Client: What is the target, and where does the antibody sit?

Consultant: It is an HPF/RaiA family ribosome-associated protein from Burkholderiales. The site is largely helical and rich in arginine, with hydrophobic side chains in between. All structures and effects here are model predictions, untested by experiment.

Client: Here is the target: MQVFFNSRHPLATDLRPLAERRVRFVLRRLGWLVPRAEVQLSDVNGPRGGIDKRCQVELRTEGAGSVVVTAVASDWRTALDSALARAARFLMRQWRRANDARRMRQRLAQRERATP

And the starting antibody Fv, numbered sequentially along each chain: VH: EVQLLESGGGLVQPGGSLRLSCAASGFTVSSYSMSWVRQAPGKGLEWVSSIDLLLGEAYYADSVKGRFTISRDNSKNTLYLQMNSLRAEDTAVYYCAREYYDEDSNSERIDVWGQGTTVTVSS VL: QAVLTQPASLSASPGASASLTCTLRSGVRVGDRNIYWYQQKPGSPPQYLLRYYSDSDKQQGSGVPSRFSGSKDASANAGILLISGLQSEDEADYYCMIYLVMSLVFGGGTKLTVL

Computed backbone of the complex, before any changes:
């Protein structure tokens, strides 16, 4: 799995090592399904003392689908963790659905071959 | 010293229920992913259930899904396995296990096992 | 149909080497996985031996002798546990394990006899 990091804020560049470690941890069991992960940090103009740090996570799978999740929080670490957790949950649900469909096709194919 | 101690095993009839406990010492249960692994008499290891630290998700083997529930009580530093609708096939030694994540290698492992507690489902 | 397949038993002489195989099911590539090995002696819980992903990405369990090593045979789609300089205390059951997305999977185990 390759992890790409982009920051639209100069001070967020120091978060690259943290973002890469968090991506690799969250996807520790999914990395073989996800050849590419991309993290984008930005600052969103919000109310004073507001929730103004944005993180977008894009997970590209070996299939054709991508998972894109955006989270906003008062700090980039919280935004990153929120975006990663939701992206991982979404990817797990997609993988489970695809795996169940594959098992169903295999059962139907076996029944067709097992015609008396 | 990191230790896991299972309890709550025993003899139960088919269709019955048991609750297994795993008391942890030397670490905080809420800081690790945790698993239950069982071993039927004379058989190999079979994963039963896990609770993932980061996602807070519980996962189950197909053979126990809908019948077993993994949970934890952080105030007692204890992991639980609630087992309902027990079957003869659930007869096994049940091990509690801790999963360790190594940031340097970006890898995980089961690094600590309990001694196990025996569940016998027999009529 | 099993995700991981291990031979049921293996015998080898003291001082020799034993090569324990763990074959992954078609559709699960050994090159994509950490392969874990556990040792279990009668009446005891399993103990972690090592993890192997590649020669540059591996980890030996605490206190595990260096005569225990992991490797992979990509053509056989298998993980391998090599035990060199076999000793009588190496007589045990050996399990391979992998993580899947939402589960862990153990092999059936190999009983190693040292004769």
């Amino acid at each position: 799995m390759q992890v790409f990091f982009n920051s639209r804020h100069p001070l967020a560049t120091d978060l690259r090592p943290l973002a890469e470690r968090r991506v690799r941890f969250v996807l520790r069991r999914l990395g073989w399904l996800v050849p590419r992960a991309e993290v984008q940090l930005s600052d969103v103009n919000g109310p004073r003392g507001g929730i103004d740090k944005r993180c977008q996570v894009e997970l590209r799978t070996e299939g054709a689908g991508s998972v894109v999740v955006t989270a906003v929080a008062s700090d980039w670490r919280t935004a990153l963790d929120s975006a990663l957790a939701r992206a991982a949950r979404f990817l797990m649900r997609q993988w489970r659905r695809a795996n169940d469909a594959r098992r169903m096709r295999q059962r139907l194919a076996q029944r067709e071959r097992a015609t008396p | 010293e990191v230790q896991l101690l299972e309890s709550g095993g025993g003899l139960v009839q088919p269709g019955g229920s048991l609750r297994l406990s795993c008391a942890a010492s030397g670490f905080t249960v809420s800081s690790y992913s945790m698993s239950w692994v069982r071993q039927a008499p004379g058989k190999g290891l079979e994963w039963v259930s896990s609770i993932d630290l980061l996602l807070g998700e519980a996962y189950y083997a197909d053979s126990v899904k809908g019948r077993f529930t993994i949970s934890r009580d952080n105030s007692k530093n204890t992991l639980y396995l609630q087992m309902n609708s027990l079957r003869a096939e659930d007869t096994a030694v049940y091990y509690c296990a801790r999963e360790y994540y190594d940031e340097d290698s970006n890898s995980e492992r089961i690094d600590v096992w309990g001694q196990g507690t025996t569940v016998t489902v027999s009529s | 149909q099993a995700v991981l397949t291990q031979p049921a038993s293996l015998s080898a002489s003291p001082g020799a080497s034993a090569s324990l195989t763990c074959t992954l099911r078609s559709g699960v590539r050994v090159g994509d996985r950490n392969i874990y090995w556990y040792q279990q002696k009668p009446g005891s819980p399993p103990q972690y031996l090592l993890r192997y992903y590649s020669d540059s990405d591996k980890q030996q369990g605490s206190g595990v002798p260096s005569r225990f090593s992991g490797s992979k045979d990509a053509s056989a789609n298998a993980g391998i546990l090599l035990i060199s300089g076999l000793q009588s205390e190496d007589e045990a059951d050996y399990y391979c394990m992998i993580y899947l997305v939402m589960s862990l999977v153990f092999g059936g185990g190999t009983k190693l006899t040292v004769l």

The first step combines heavy E99→M with light M102→I and L104→T. What happens?

Consultant: Predicted affinity is about unchanged, so the start remains the running best. The pose shifts, heavy 99 loses its salt bridge to target R29, and light 102 leaves target W95 and R96. Light 104 has no steady contact either way. The contacts don't explain why these losses are tolerated.

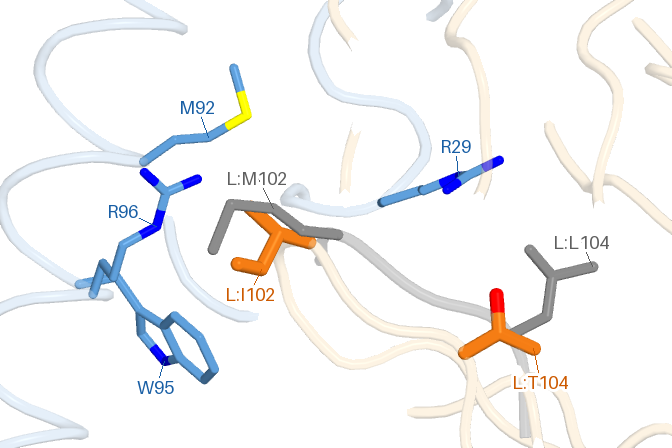
Light M102→I and L104→T with target R29, M92, W95 and R96, with old side chains gray, new ones orange and target residues blue. In every panel, a dashed line is a polar contact in that particular model; the text goes by what most predictions agree on, which may be fewer bonds.

Client: What about heavy Y59→H with light D32→S and R33→Q?

Consultant: Predicted affinity holds level, and the edits are dropped. Both light positions largely let go of target W32, heavy 59 stays marginal, and light M102 gains contact with target M92, perhaps compensating.

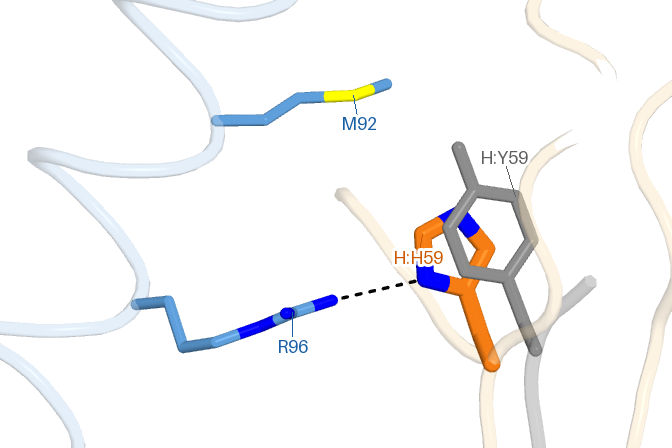
Heavy Y59→H with target M92 and R96.

Client: And heavy N106→D with light Y99→L and M102→S?

Consultant: This variant is predicted to bind more weakly than the start. The original residues rest against target R24, R29 and the W95/R96 pair, respectively. Losing that packing may matter, but no reliable pose emerges, and no single edit can be blamed.

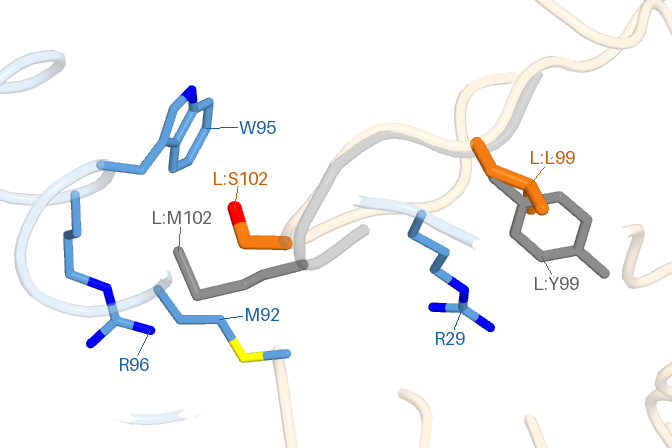
Light M102→S and Y99→L, overlaid on the earlier pose, with target R29, M92, W95 and R96.

Client: Heavy L54→D and Y59→F?

Consultant: Predicted affinity falls, so the start stays. Heavy L54 lies against target F25 and V26, while heavy Y59 only grazes target M92 and R96. A carboxylate plausibly suits the hydrophobic F25/V26 patch poorly, though the edits come together and the new pose is uncertain.

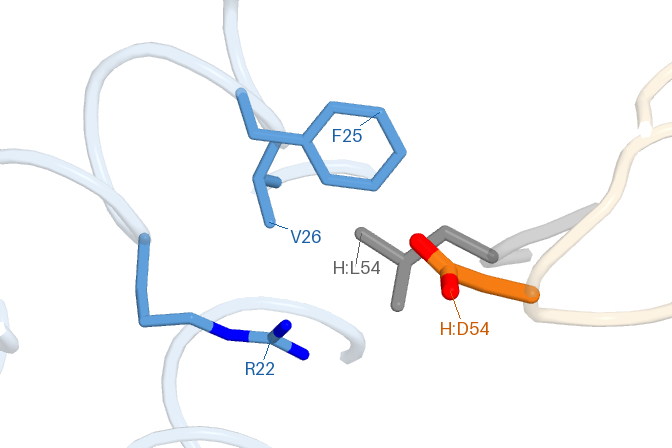
Heavy L54→D, overlaid on the earlier pose, with target R22, F25 and V26.

Client: What does heavy N106→Q do alone?

Consultant: It leaves predicted affinity much the same and isn't kept. Asparagine rests on target R24, whereas the longer glutamine only brushes target R21 and R24. Heavy Y59 and light M102 pick up target M92 as light D32 loses target W32, possibly an even trade.

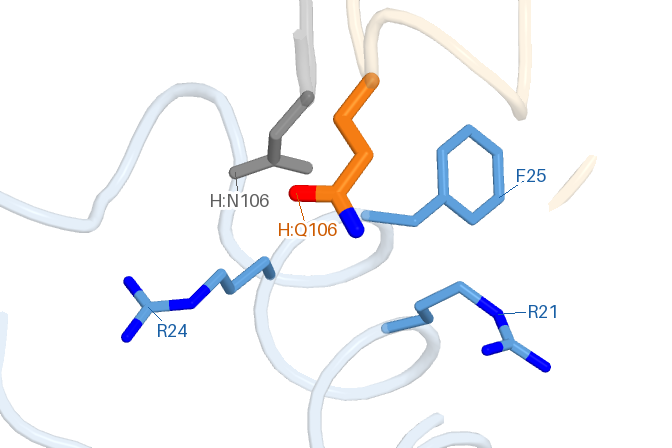
Heavy N106→Q with target R21, R24 and F25.

Client: Heavy E57→D with light R29→H?

Consultant: No real change in affinity is predicted, and the start stands. The shorter acid still pairs with target R89. Light 29 loses its salt bridge to target E62, apparently a dispensable one, while light M102 gains contact with target M92.

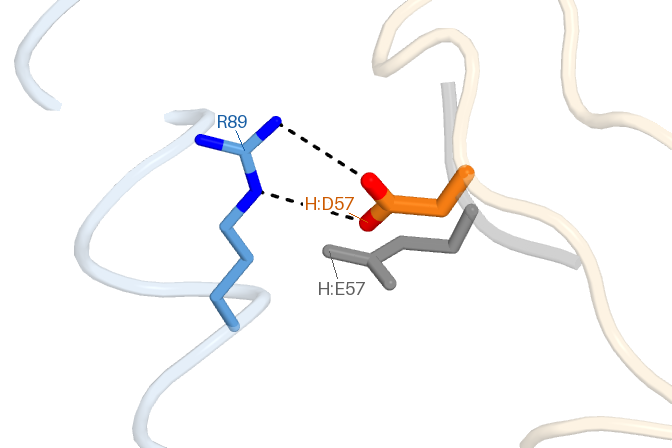
Heavy E57→D with target R89.

Client: How about light L104→D?

Consultant: Predicted affinity rises, making this the running best. Leucine has no steady contact, but aspartate forms a salt bridge with target R29, the likely reason. The pose also shifts. Heavy E99 and E103 gain salt bridges to target R28 and R77, and the heavy L54 backbone hydrogen-bonds to target R89, while heavy L55, Y101 and N106 each lose some packing.

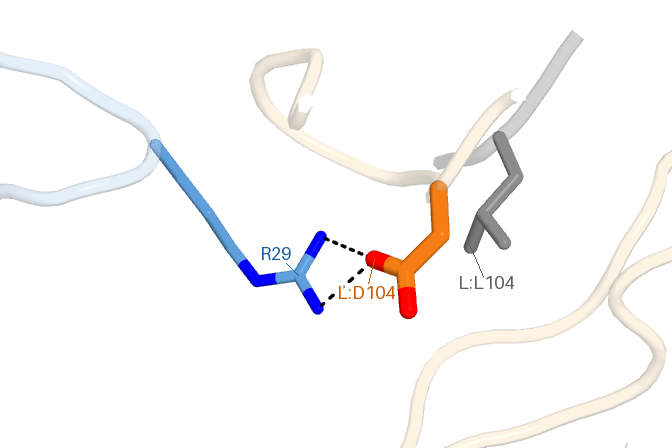
Light L104→D with target R29.

Client: From there, heavy D52→K and light V101→Y?

Consultant: They are predicted to destabilize the complex greatly, and are discarded. Heavy D52 pairs with target R28, which lysine would probably repel. Light V101 nestles among target L30, W32, M92 and W95, where tyrosine may be too bulky. Without a dependable pose, either or both could be responsible.

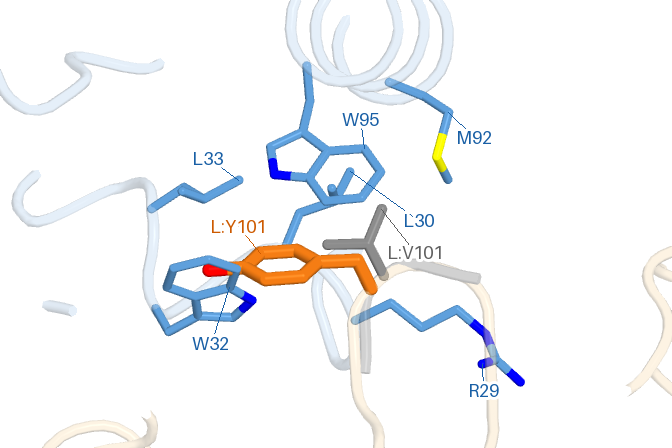
Light V101→Y, overlaid on the earlier pose, with target R29, L30, W32, L33, M92 and W95.

Client: And light D104→Q?

Consultant: Predicted affinity is far lower, so aspartate stays. Neutral glutamine cannot keep the salt bridge to target R29, and the variant cannot be placed confidently. With leucine also trailing aspartate, negative charge seems to matter here more than polarity alone.

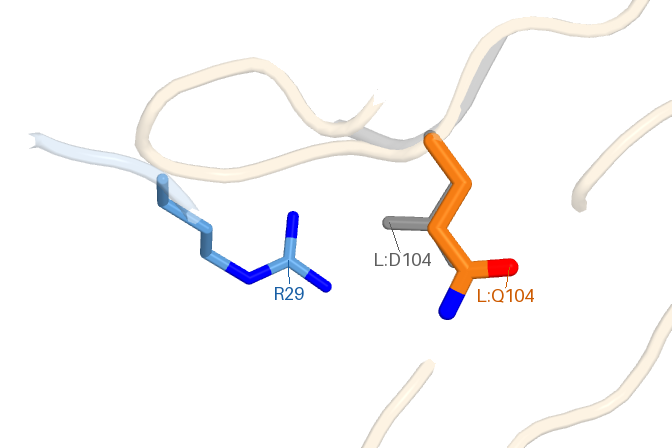
Light D104→Q, overlaid on the earlier pose, with target R29.

Client: What comes of heavy E57→D with light Y99→P and L100→D?

Consultant: This step is expected to enhance affinity, and all three edits join the running best. In a shifted pose, heavy 57 switches its salt bridge from target R96 to R89. Light P99 keeps contact with target R29 but not R28. Light D100 retains the backbone hydrogen bond to target R29 and adds contact with target W95. Among other changes, heavy L53 meets target F25 and heavy D62 pairs with target R103, while heavy E99 loses target R28. The gain may reflect the overall fit, and no one edit can take the credit.

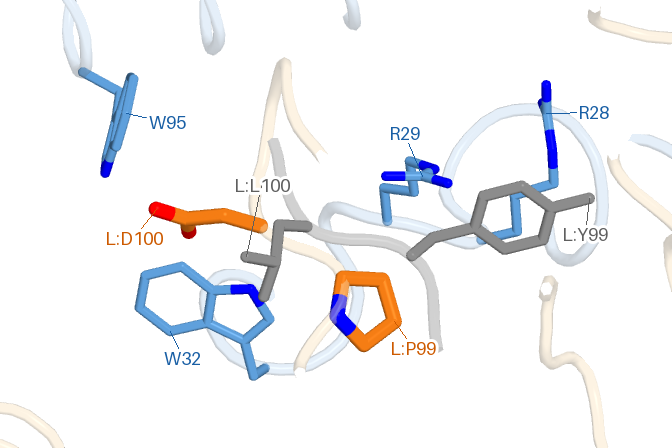
Light L100→D and Y99→P with target R28, R29, W32 and W95.

Client: Heavy D52→E and L54→A?

Consultant: The variant is predicted to bind more tightly and becomes the running best. Glutamate keeps the salt bridge to target R28, alanine still touches target F25 and V26, and heavy E103 loses a salt bridge to target R21. A longer acid beside a smaller nonpolar residue may fit better, but the contacts don't explain the gain.

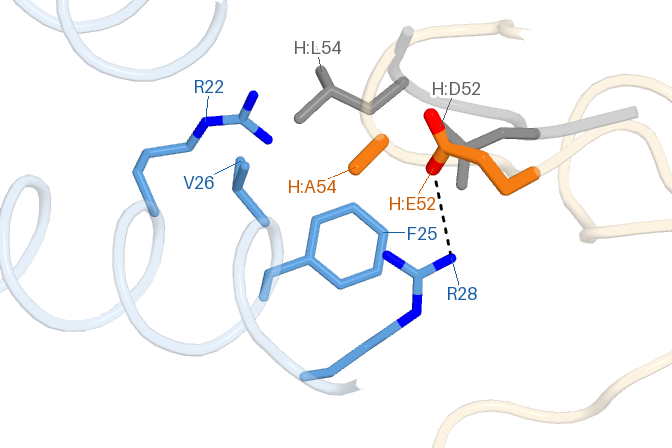
Heavy L54→A and D52→E with target R22, F25, V26 and R28.

Client: What about heavy L53→E, A54→L and N106→A?

Consultant: Predicted affinity falls sharply, and none is kept. The edits put a charge beside target F25, restore bulk against F25 and V26, and remove an asparagine that hydrogen-bonds to the target R24 backbone and leans on R24 and R28. Any could contribute, and there is no trustworthy pose to consult.

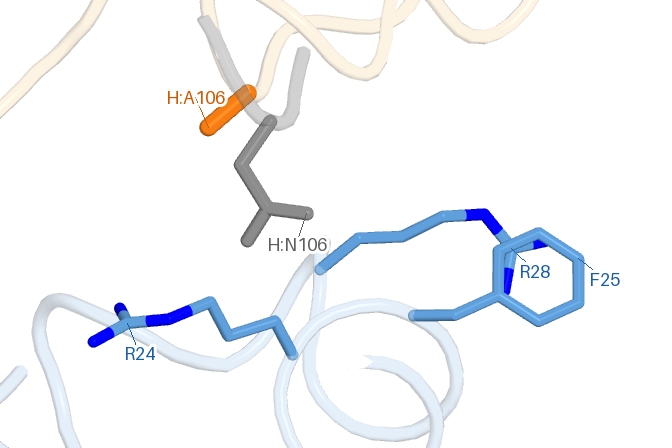
Heavy N106→A, overlaid on the earlier pose, with target R24, F25 and R28.

Client: Heavy Y59→R and N106→Y, with light D100→Y?

Consultant: These are expected to reduce affinity greatly, so the running best stands. Beforehand, heavy Y59 skims target M92, heavy N106 holds target R24 and R28, and the light D100 backbone bonds to target R29. The new pose is unresolved, but adding positive charge and removing an acid probably suits this basic surface badly, and the tyrosines may crowd it.

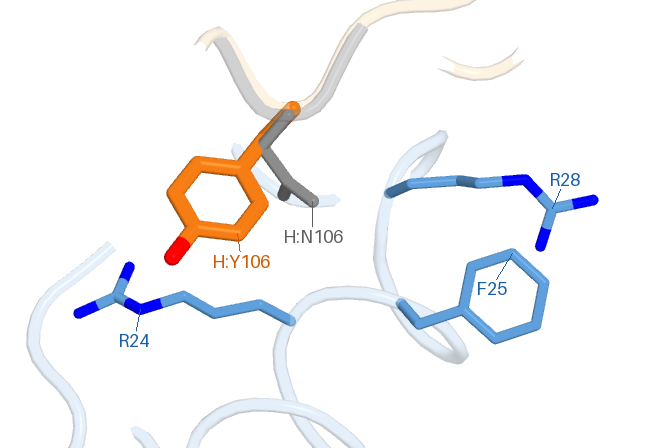
Heavy N106→Y, overlaid on the earlier pose, with target R24, F25 and R28.

Client: And heavy L55→T?

Consultant: Predicted affinity is lower, so leucine stays. Both residues sit against target A85 and R89. The variant even adds a backbone hydrogen bond to R89 and a salt bridge from heavy E103 to target R21, so the contacts don't account for the result. Perhaps leucine buries more nonpolar surface.

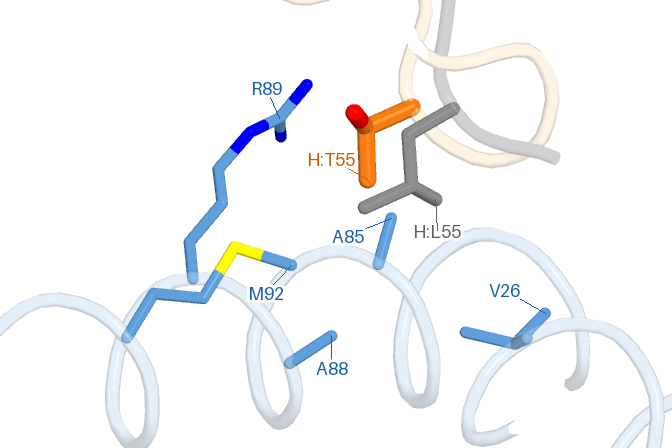
Heavy L55→T with target V26, A85, A88, R89 and M92.

Client: Heavy L53→E by itself?

Consultant: It is predicted to destabilize the complex severely, and is dropped. Leucine lies against target F25, whereas glutamate pairs with target R96 in a different pose. That salt bridge apparently cannot replace the hydrophobic fit, and this edit could suffice to explain the earlier loss with heavy A54→L and N106→A.

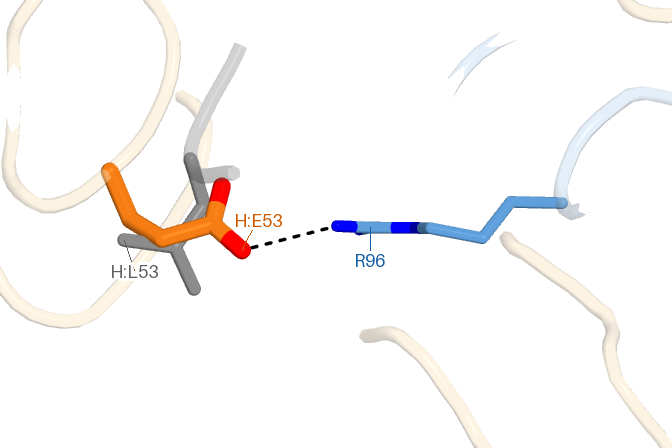
Heavy L53→E with target R96, the old binder overlaid on the new pose.

Client: Which design ranks best overall?

Consultant: The one carrying heavy D52→E, L54→A and E57→D with light Y99→P, L100→D and L104→D. Its predicted affinity is far higher than the start's, and its interface is modelled with confidence.

Its sequence is: VH: EVQLLESGGGLVQPGGSLRLSCAASGFTVSSYSMSWVRQAPGKGLEWVSSIELALGDAYYADSVKGRFTISRDNSKNTLYLQMNSLRAEDTAVYYCAREYYDEDSNSERIDVWGQGTTVTVSS VL: QAVLTQPASLSASPGASASLTCTLRSGVRVGDRNIYWYQQKPGSPPQYLLRYYSDSDKQQGSGVPSRFSGSKDASANAGILLISGLQSEDEADYYCMIPDVMSDVFGGGTKLTVL

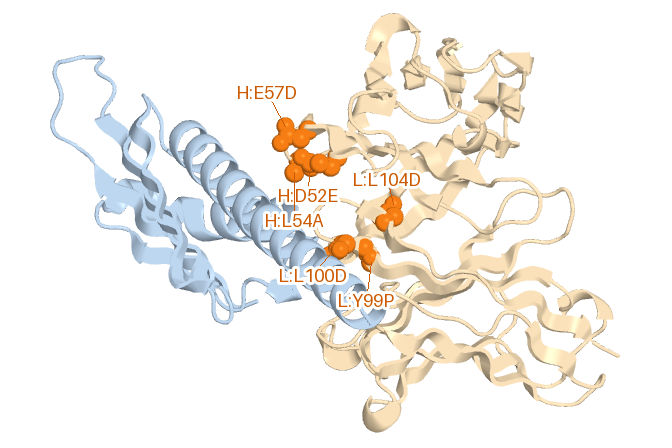
The final complex, with the target pale blue, the binder pale orange and side chains that differ from the start as orange spheres.

Client: So what does this target want from a binder?

Consultant: The predictions favor acids placed against its arginines: heavy E52 and E108 at target R28, light D104 with heavy E99 and E108 at target R29, heavy D57 at target R89, and heavy D62 at target R103. Light D104 has the clearest support from single edits.

They also favor nonpolar side chains at heavy 53 to 55, with leucine, alanine and leucine covering target F25, V26 and A85. Compact light V101 among target L30, W32, M92 and W95, and heavy N106 at the target R24 backbone, look worth keeping, though that evidence is less direct.

They disfavor acids facing the target F25 patch, threonine at heavy 55 and a neutral residue at light 104. Judging from combined edits, they also argue against positive charge at heavy 52 or 59 and bulky rings at light 100, light 101 or heavy 106.